Single substitutions in a nanobody against GrlR

The target is GrlR, a bacterial negative regulator of type III secretion.

Target sequence: MLKGIYHVHFAANNNNFGEGLVVVDEGHVNGGDYGYLYQGRFDYYGNDIKATIEVKHYNGPPNSVIGPLKEFTLNLSGETTGDRFEIAGGIMNIPNMSIKISGKKVADLFE

Starting nanobody, numbered sequentially along the chain: EVQLVESGGGLVQAGGSLRLSCVASGIISGLGLMAWYRQPPGNERDWVATIAGSYIEYADSVKGRFTVSRDNAKNTLYLQMNSLEPEDTATYYCWDNQNQIWGQGTLVTVSS

In silico complex, binder last:
């Protein structure tokens, strides 16, 4: 199971890219970037994972990697490998948009 | 090649209404996320509204007064603007998020 602070890179099918940080602990995901909060969960199936991530605007103009949205939900699937994960999928109720997310652990959680 | 052409701008008195249209020409029809932005004179381009499938959202400054819609058969995005205020004076642009393109803009002037 993933545990730690992860640097994430996103690539959307509109040729936009972005990055942020997430904290992953006990299947819970909490993080963000300059403009958006990310909150949700990973569900594990061996090395396979599914993710449901709510993304909410909190700062600046609402310019997400997938477009000018204030709030949306990502439904993602993929796999973990050591200190990395790779997931991809779509945005709930938004057709023809997809996103790929790669994550790499950059720190342990503070205890 | 996708092109976006806005129309429907003009001069209107405060309290009035206008309906803007954005016609998309080319191959990409009725797809993905579309949005309206506006650029007030001397200012940055500001987000106004987004539509994608059943998702519709508005900037706080226009909520309740503006309505975005589209007709996929005509590849046309609409912005109905009611209860217009002088602060709504701007050049209005449509945005096709999938192709990352802007229209040329249509000027709306709201007089007091």
């Amino acid at each position: 199971m993933l545990k730690g602070i992860y640097h994430v890179h996103f690539a959307a099918n509109n040729n936009n890219f972005g990055e942020g940080l997430v904290v992953v602990d006990e299947g819970h995901v909490n993080g963000g970037d300059y403009g958006y909060l990310y909150q949700g969960r990973f569900d594990y199936y061996g090395n396979d994972i599914k993710a449901t991530i709510e993304v909410k605007h909190y700062n600046g103009p609402p310019n997400s990697v997938i477009g000018p949205l204030k709030e949306f939900t990502l439904n993602l699937s993929g796999e973990t490998t050591g200190d990395r994960f790779e997931i991809a999928g779509g945005i709930m109720n938004i057709p023809n948009m997809s996103i790929k997310i790669s994550g790499k652990k950059v720190a342990d959680l503070f205890e | 090649e996708v092109q976006l052409v806005e129309s429907g701008g003009g001069l209107v008195q405060a309290g009035g209404s206008l309906r803007l249209s954005c016609v998309a020409s080319g191959i990409i029809s009725g797809l993905g996320l579309m949005a309206w932005y506006r650029q007030p004179p001397g200012n940055e381009r500001d987000w106004v509204a987004t539509i994608a499938g059943s998702y519709i959202e508005y900037a706080d400054s226009v909520k309740g007064r503006f309505t975005v819609s589209r007709d996929n058969a005509k590849n046309t995005l609409y912005l109905q603007m009611n209860s217009l205020e002088p602060e709504d004076t701007a050049t209005y642009y449509c945005w096709d998020n999938q192709n990352q393109i802007w229209g040329q803009g249509t000027l709306v002037t709201v007089s007091s």

All structures and binding outcomes described here are computed, not measured.

The starting nanobody serves as the reference, and the first variant is L31F. The binder's Leu31, in CDR1, has no steady contact with the target. In this model, L31F appears to leave the binder far worse at binding. The variant has no reliable docked position, so there are no new contacts to read, and the old ones do not explain the loss.

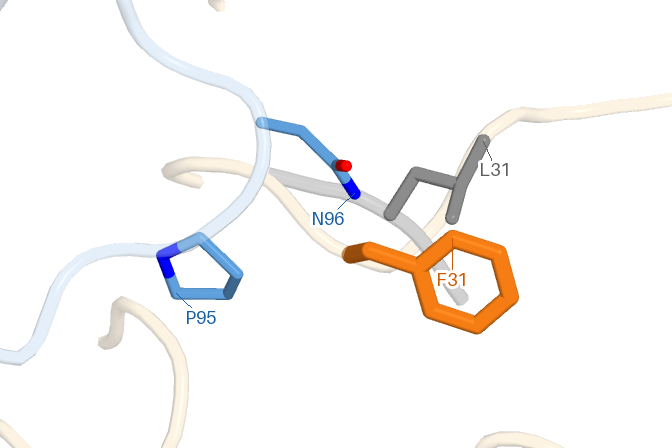
L31F is overlaid on the reference pose near the target's Pro95 and Asn96, with the old side chain gray, the new one orange and target residues blue. These views use one predicted model apiece and draw its polar contacts as dashes; the text counts only contacts that most of the models share.

L31Y gives the same uncommitted leucine an aromatic ring with a hydroxyl. The binding prediction is a large loss, again without a dependable complex. Since both rings fare badly, their bulk may disturb the shape of CDR1.

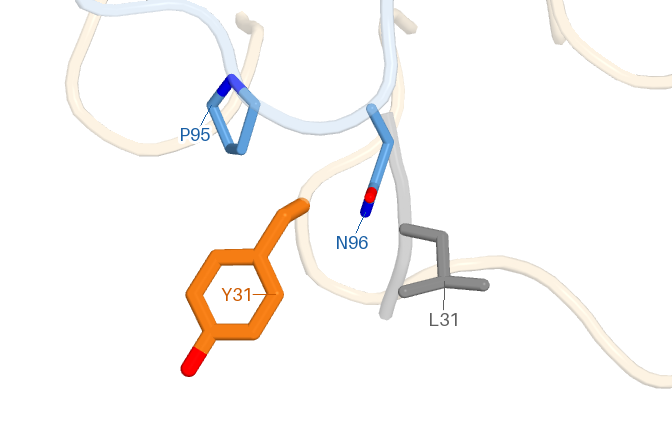
L31Y is shown with the target's Pro95 and Asn96.

G53F adds a side chain in CDR2, where the binder's Gly53 grazes the target's Pro95. The variant is expected to bind far less tightly than the reference, and its placement is uncertain. Glycine permits close approach and unusual backbone angles, and phenylalanine may take away either.

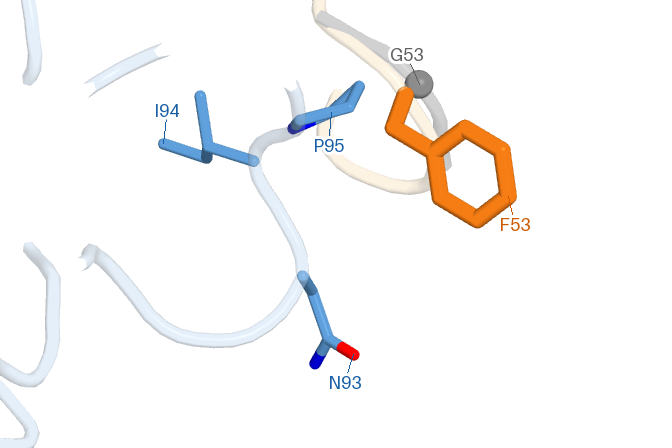
G53F is overlaid on the reference pose beside the target's Asn93, Ile94 and Pro95.

S54I changes the next CDR2 residue, a serine in slight contact with the target's Asn93. Predicted binding drops sharply, and no convincing complex forms. A larger, wholly nonpolar side chain probably suits this spot beside a polar amide poorly.

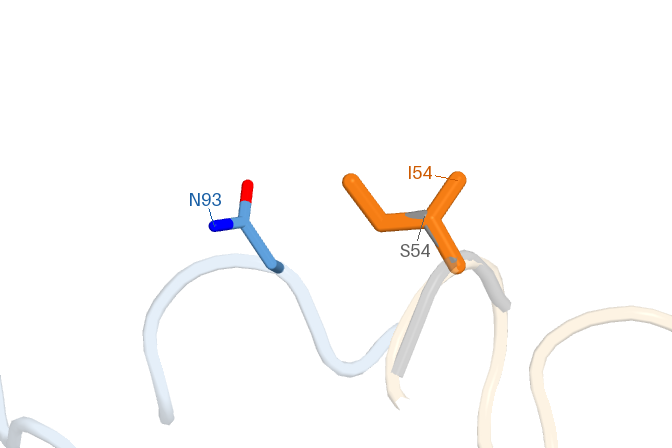
S54I is overlaid on the reference pose near the target's Asn93.

Q100S moves to CDR3, where the binder's Gln100 brushes the target's Asn14 and Asn16. The model places this variant far below the reference and cannot dock it with confidence. Serine is polar too, but may be too short to reach these asparagines.

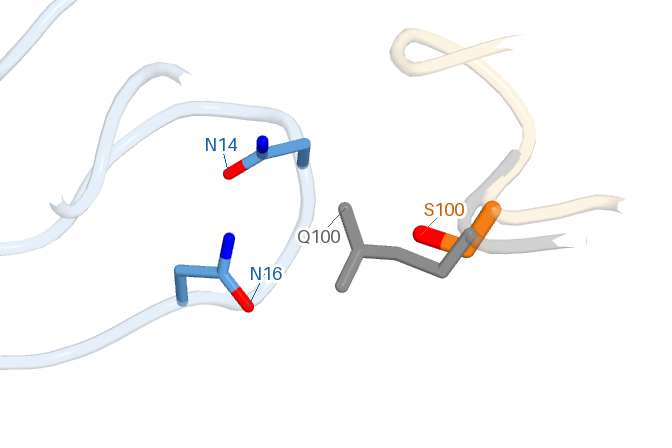
Q100S is shown with the target's Asn14 and Asn16.

S54T returns to the binder's serine at the edge of the target's Asn93. In the model, it leaves the nanobody better at binding. Thr54 touches Asn93 just as lightly, so the contacts do not account for the gain. Threonine keeps the hydroxyl that isoleucine lacks, and its extra methyl may steady the loop. This variant becomes the reference.

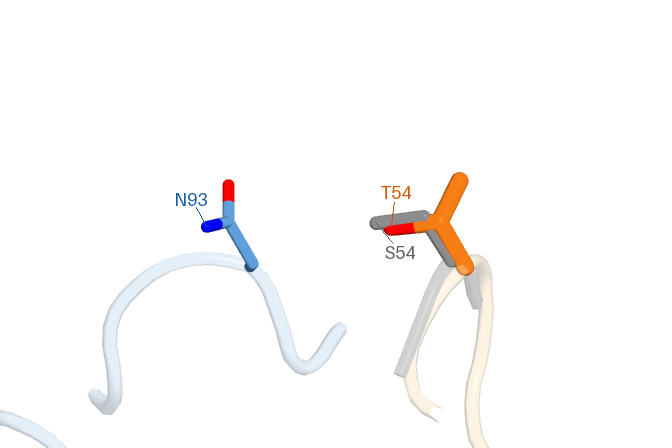
S54T is shown with the target's Asn93.

E57I replaces the binder's Glu57, in CDR2, which lies against the target's Lys70 and forms a salt bridge with it. The prediction is a large loss, with no trustworthy binding arrangement. Isoleucine can offer neither a negative charge nor side-chain hydrogen bonds, which likely leaves the polar groups around Lys70 poorly matched.

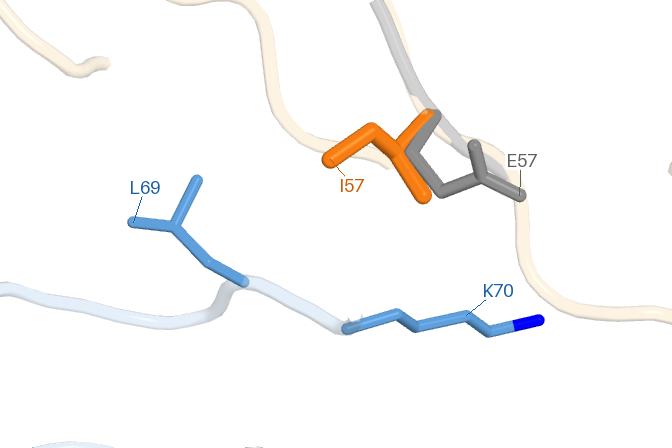
E57I is overlaid on the reference pose beside the target's Leu69 and Lys70.

T54L exchanges the binder's new threonine, still only skimming the target's Asn93, for leucine. This variant is expected to bind far more weakly than the reference and finds no settled position. Leucine and isoleucine together suggest that the site needs a small side chain, a hydroxyl or both.

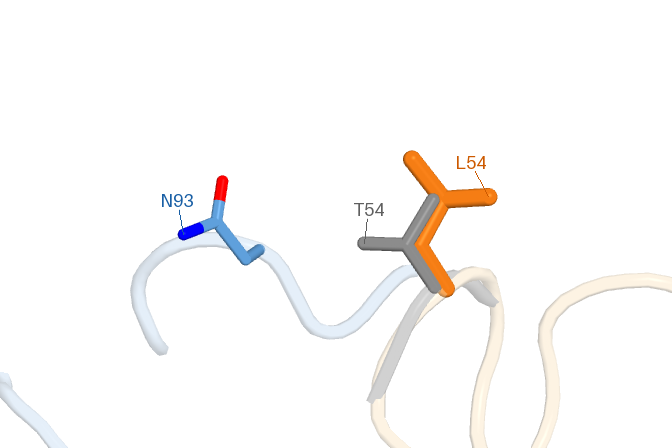
T54L is overlaid on the reference pose near the target's Asn93.

G32F alters the binder's Gly32, in CDR1, which has a marginal contact with the target's Asn96. Computed binding falls steeply, and the complex is no longer well defined. The ring may crowd the target loop running from Asn93 to Met97, or CDR1 may need glycine's flexibility.

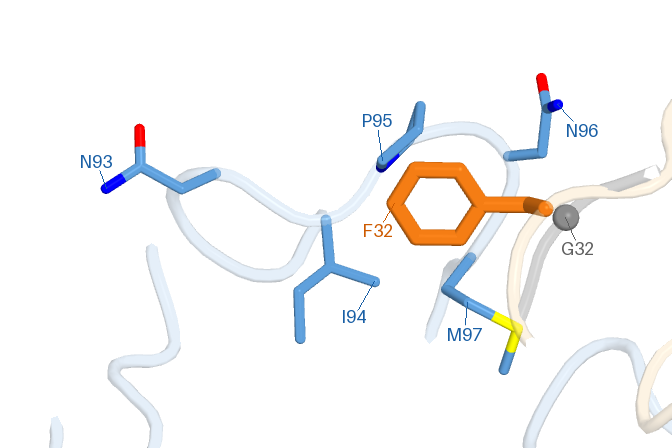
G32F is overlaid on the reference pose beside the target's Asn93, Ile94, Pro95, Asn96 and Met97.

Q100H puts histidine in place of the binder's glutamine that lightly touches the target's Asn14 and Asn16. The model ranks it far below the reference, without a reliable docking. Histidine can form hydrogen bonds, but its rigid ring on a short stem may not deliver them to the right place. As with serine, reach could be the limitation.

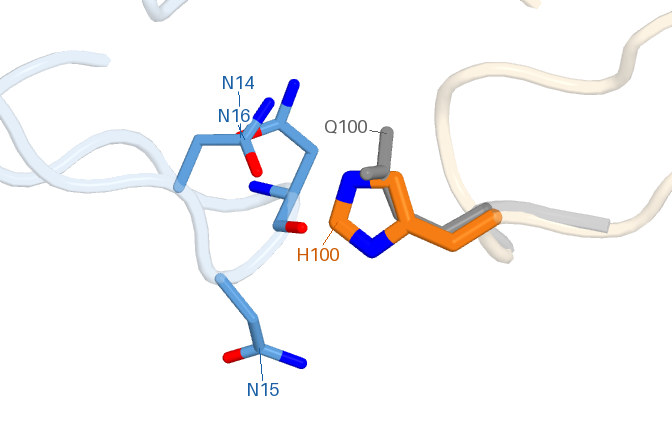
Q100H is overlaid on the reference pose near the target's Asn14, Asn15 and Asn16.

Y55K changes the binder's Tyr55, in CDR2, which rests on the target's Leu69 and Ile94 and hydrogen bonds to the backbone of Lys70. In this model, the substitution appears to improve binding. Lys55 keeps both nonpolar contacts, and its hydrogen bond goes to the backbone of the target's Glu71. The binder's Thr50 and Glu57 also gain contact with Leu69, and Glu57 picks up a hydrogen bond to the Lys70 backbone. Lysine's hydrocarbon stem can stand in for part of a ring, and its slimmer shape may let CDR2 settle closer. The reference now carries S54T+Y55K.

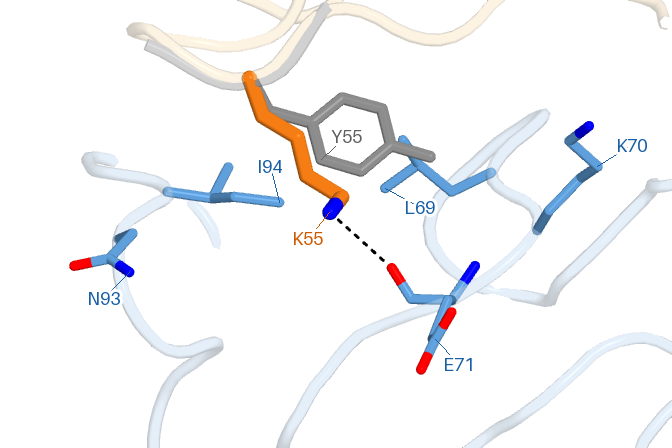
Y55K is shown with the target's Leu69, Lys70, Glu71, Asn93 and Ile94.

Y58Q replaces another CDR2 tyrosine, whose own backbone hydrogen bonds to the target's Lys70. The prediction is essentially no change in binding. Gln58 makes the same bond, and a contact made through the main chain plausibly depends little on the side chain. The reference keeps Tyr58.

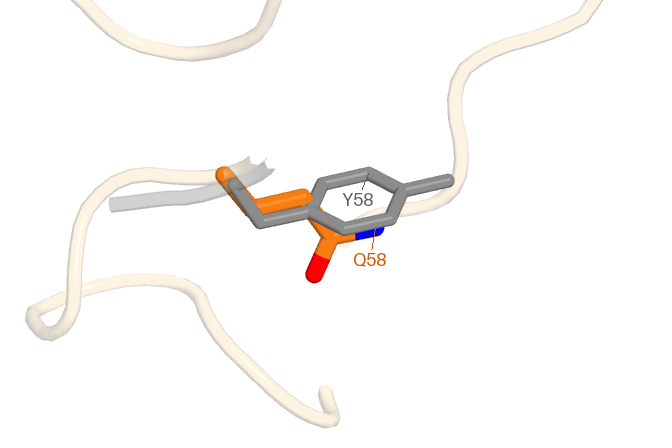
Y58Q is shown with no target residue close enough to be drawn.

L33T acts on the binder's Leu33, in CDR1, which nestles against the target's Pro68, Leu69 and Met97. The variant is expected to bind much less tightly, and the model gives it no firm placement. Threonine is shorter and partly polar, so it probably leaves a gap against this hydrophobic patch.

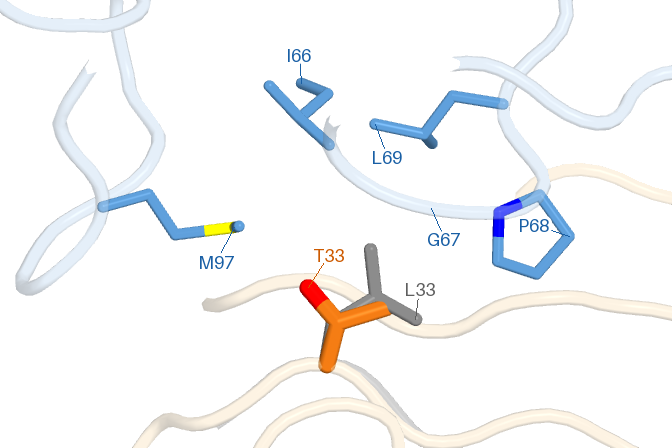
L33T is overlaid on the reference pose beside the target's Ile66, Gly67, Pro68, Leu69 and Met97.

E57D shortens the binder's Glu57 by one carbon. In the current reference, this glutamate lies against the target's Leu69 and Lys70 and hydrogen bonds to the backbones of Lys70 and Glu71. Predicted binding decreases, though less severely than with isoleucine. Asp57 keeps its packing and backbone bond with Lys70 but loses Leu69 and Glu71. The carboxylate seems to preserve part of the interaction, while the full set needs glutamate's length. Glu57 stays.

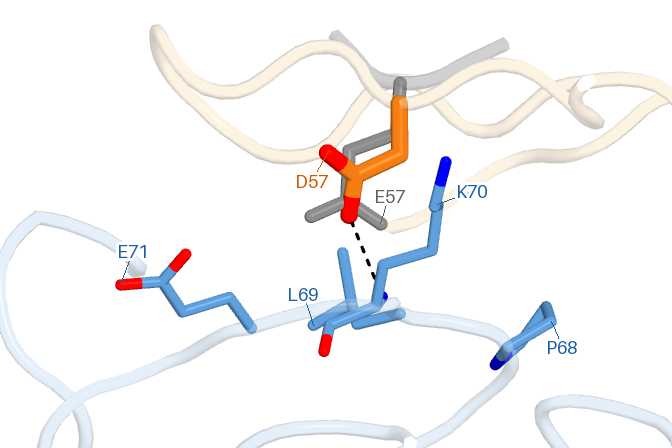
E57D is shown with the target's Pro68, Leu69, Lys70 and Glu71.

L33N swaps the binder's leucine on the target's Pro68, Leu69 and Met97 for an amide of similar shape. The model puts it far below the reference, with no credible bound position. Asparagine branches as leucine does, so this result and that of threonine suggest that nonpolar character matters here.

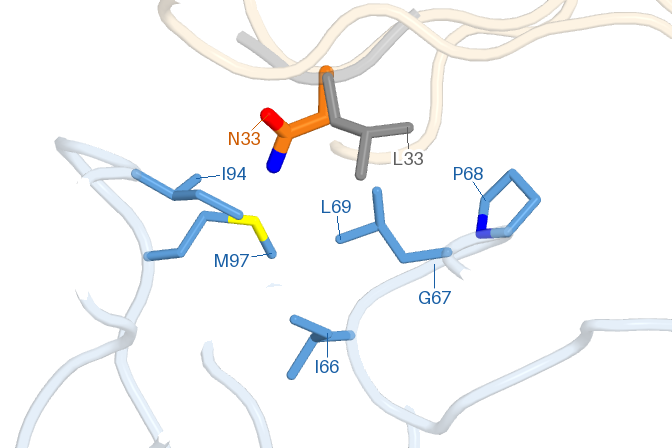
L33N is overlaid on the reference pose beside the target's Ile66, Gly67, Pro68, Leu69, Ile94 and Met97.

Q100K places lysine where the binder's glutamine makes only glancing contact with the target's Asn14 and Asn16. In this model, it leaves the nanobody better at binding. Lys100 hydrogen bonds to the backbones of Asn14 and Asn15, and also to Asn16. Its long, flexible chain likely carries an amino group to acceptors that serine and histidine cannot reach. This variant becomes the reference.

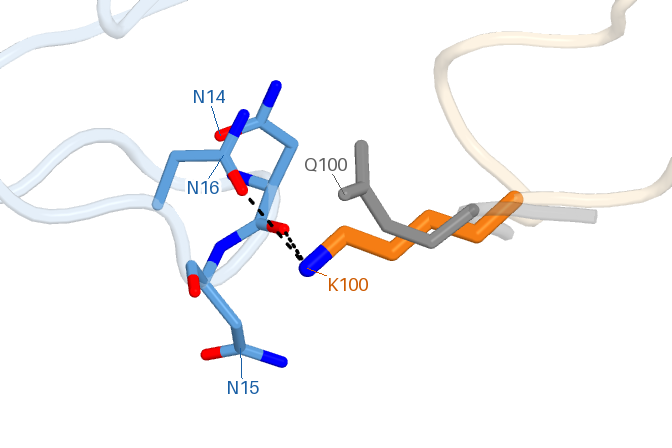
Q100K is shown with the target's Asn14, Asn15 and Asn16.

The best design overall is S54T+Y55K+Q100K. It is predicted to bind far better than the starting nanobody, although confidence in its modelled interface is only moderate.

Final sequence: EVQLVESGGGLVQAGGSLRLSCVASGIISGLGLMAWYRQPPGNERDWVATIAGTKIEYADSVKGRFTVSRDNAKNTLYLQMNSLEPEDTATYYCWDNQNKIWGQGTLVTVSS

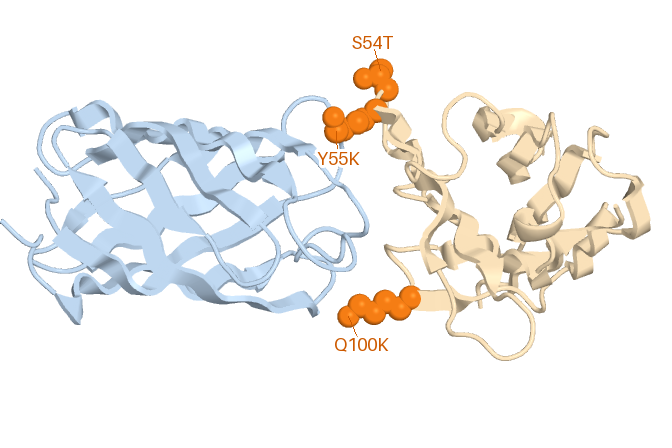
The whole final complex shows the target in pale blue and the binder in pale orange, with the side chains that differ from the start as orange spheres.

The predictions favor a binder that covers the target's Pro68 and Leu69 with nonpolar surface. The binder's Leu33 lies on both and on Met97, supported by Thr50 and, at Pro68, by the framework residues Tyr37 and Trp47. The binder's Ala52 covers the target's Ile94, and its Asn97 hydrogen bonds to the backbone of Ile66. Of these positions only 33 is varied, so the others rest on modelled contacts alone.

Around the target's Lys70 and Glu71, the model prefers long side chains that both pack and hydrogen bond to the backbone, namely lysine at binder position 55 and glutamate at 57. The binder's Asp60 pairs with the charge of Lys70, while position 58 contributes through its main chain and accepts either tyrosine or glutamine. At the edges, the predictions favor a long hydrogen-bond donor, lysine, at 100 for the target's Asn14 to Asn16, and a small hydroxyl-bearing residue, preferably threonine, at 54.

They disfavor aromatic rings at binder positions 31, 32 and 53, large aliphatic side chains at 54, polar ones at 33, a shorter or nonpolar one at 57, and serine or histidine at 100. Many of these positions make little contact with the target, so a light contact should not be taken as a sign of room to spare.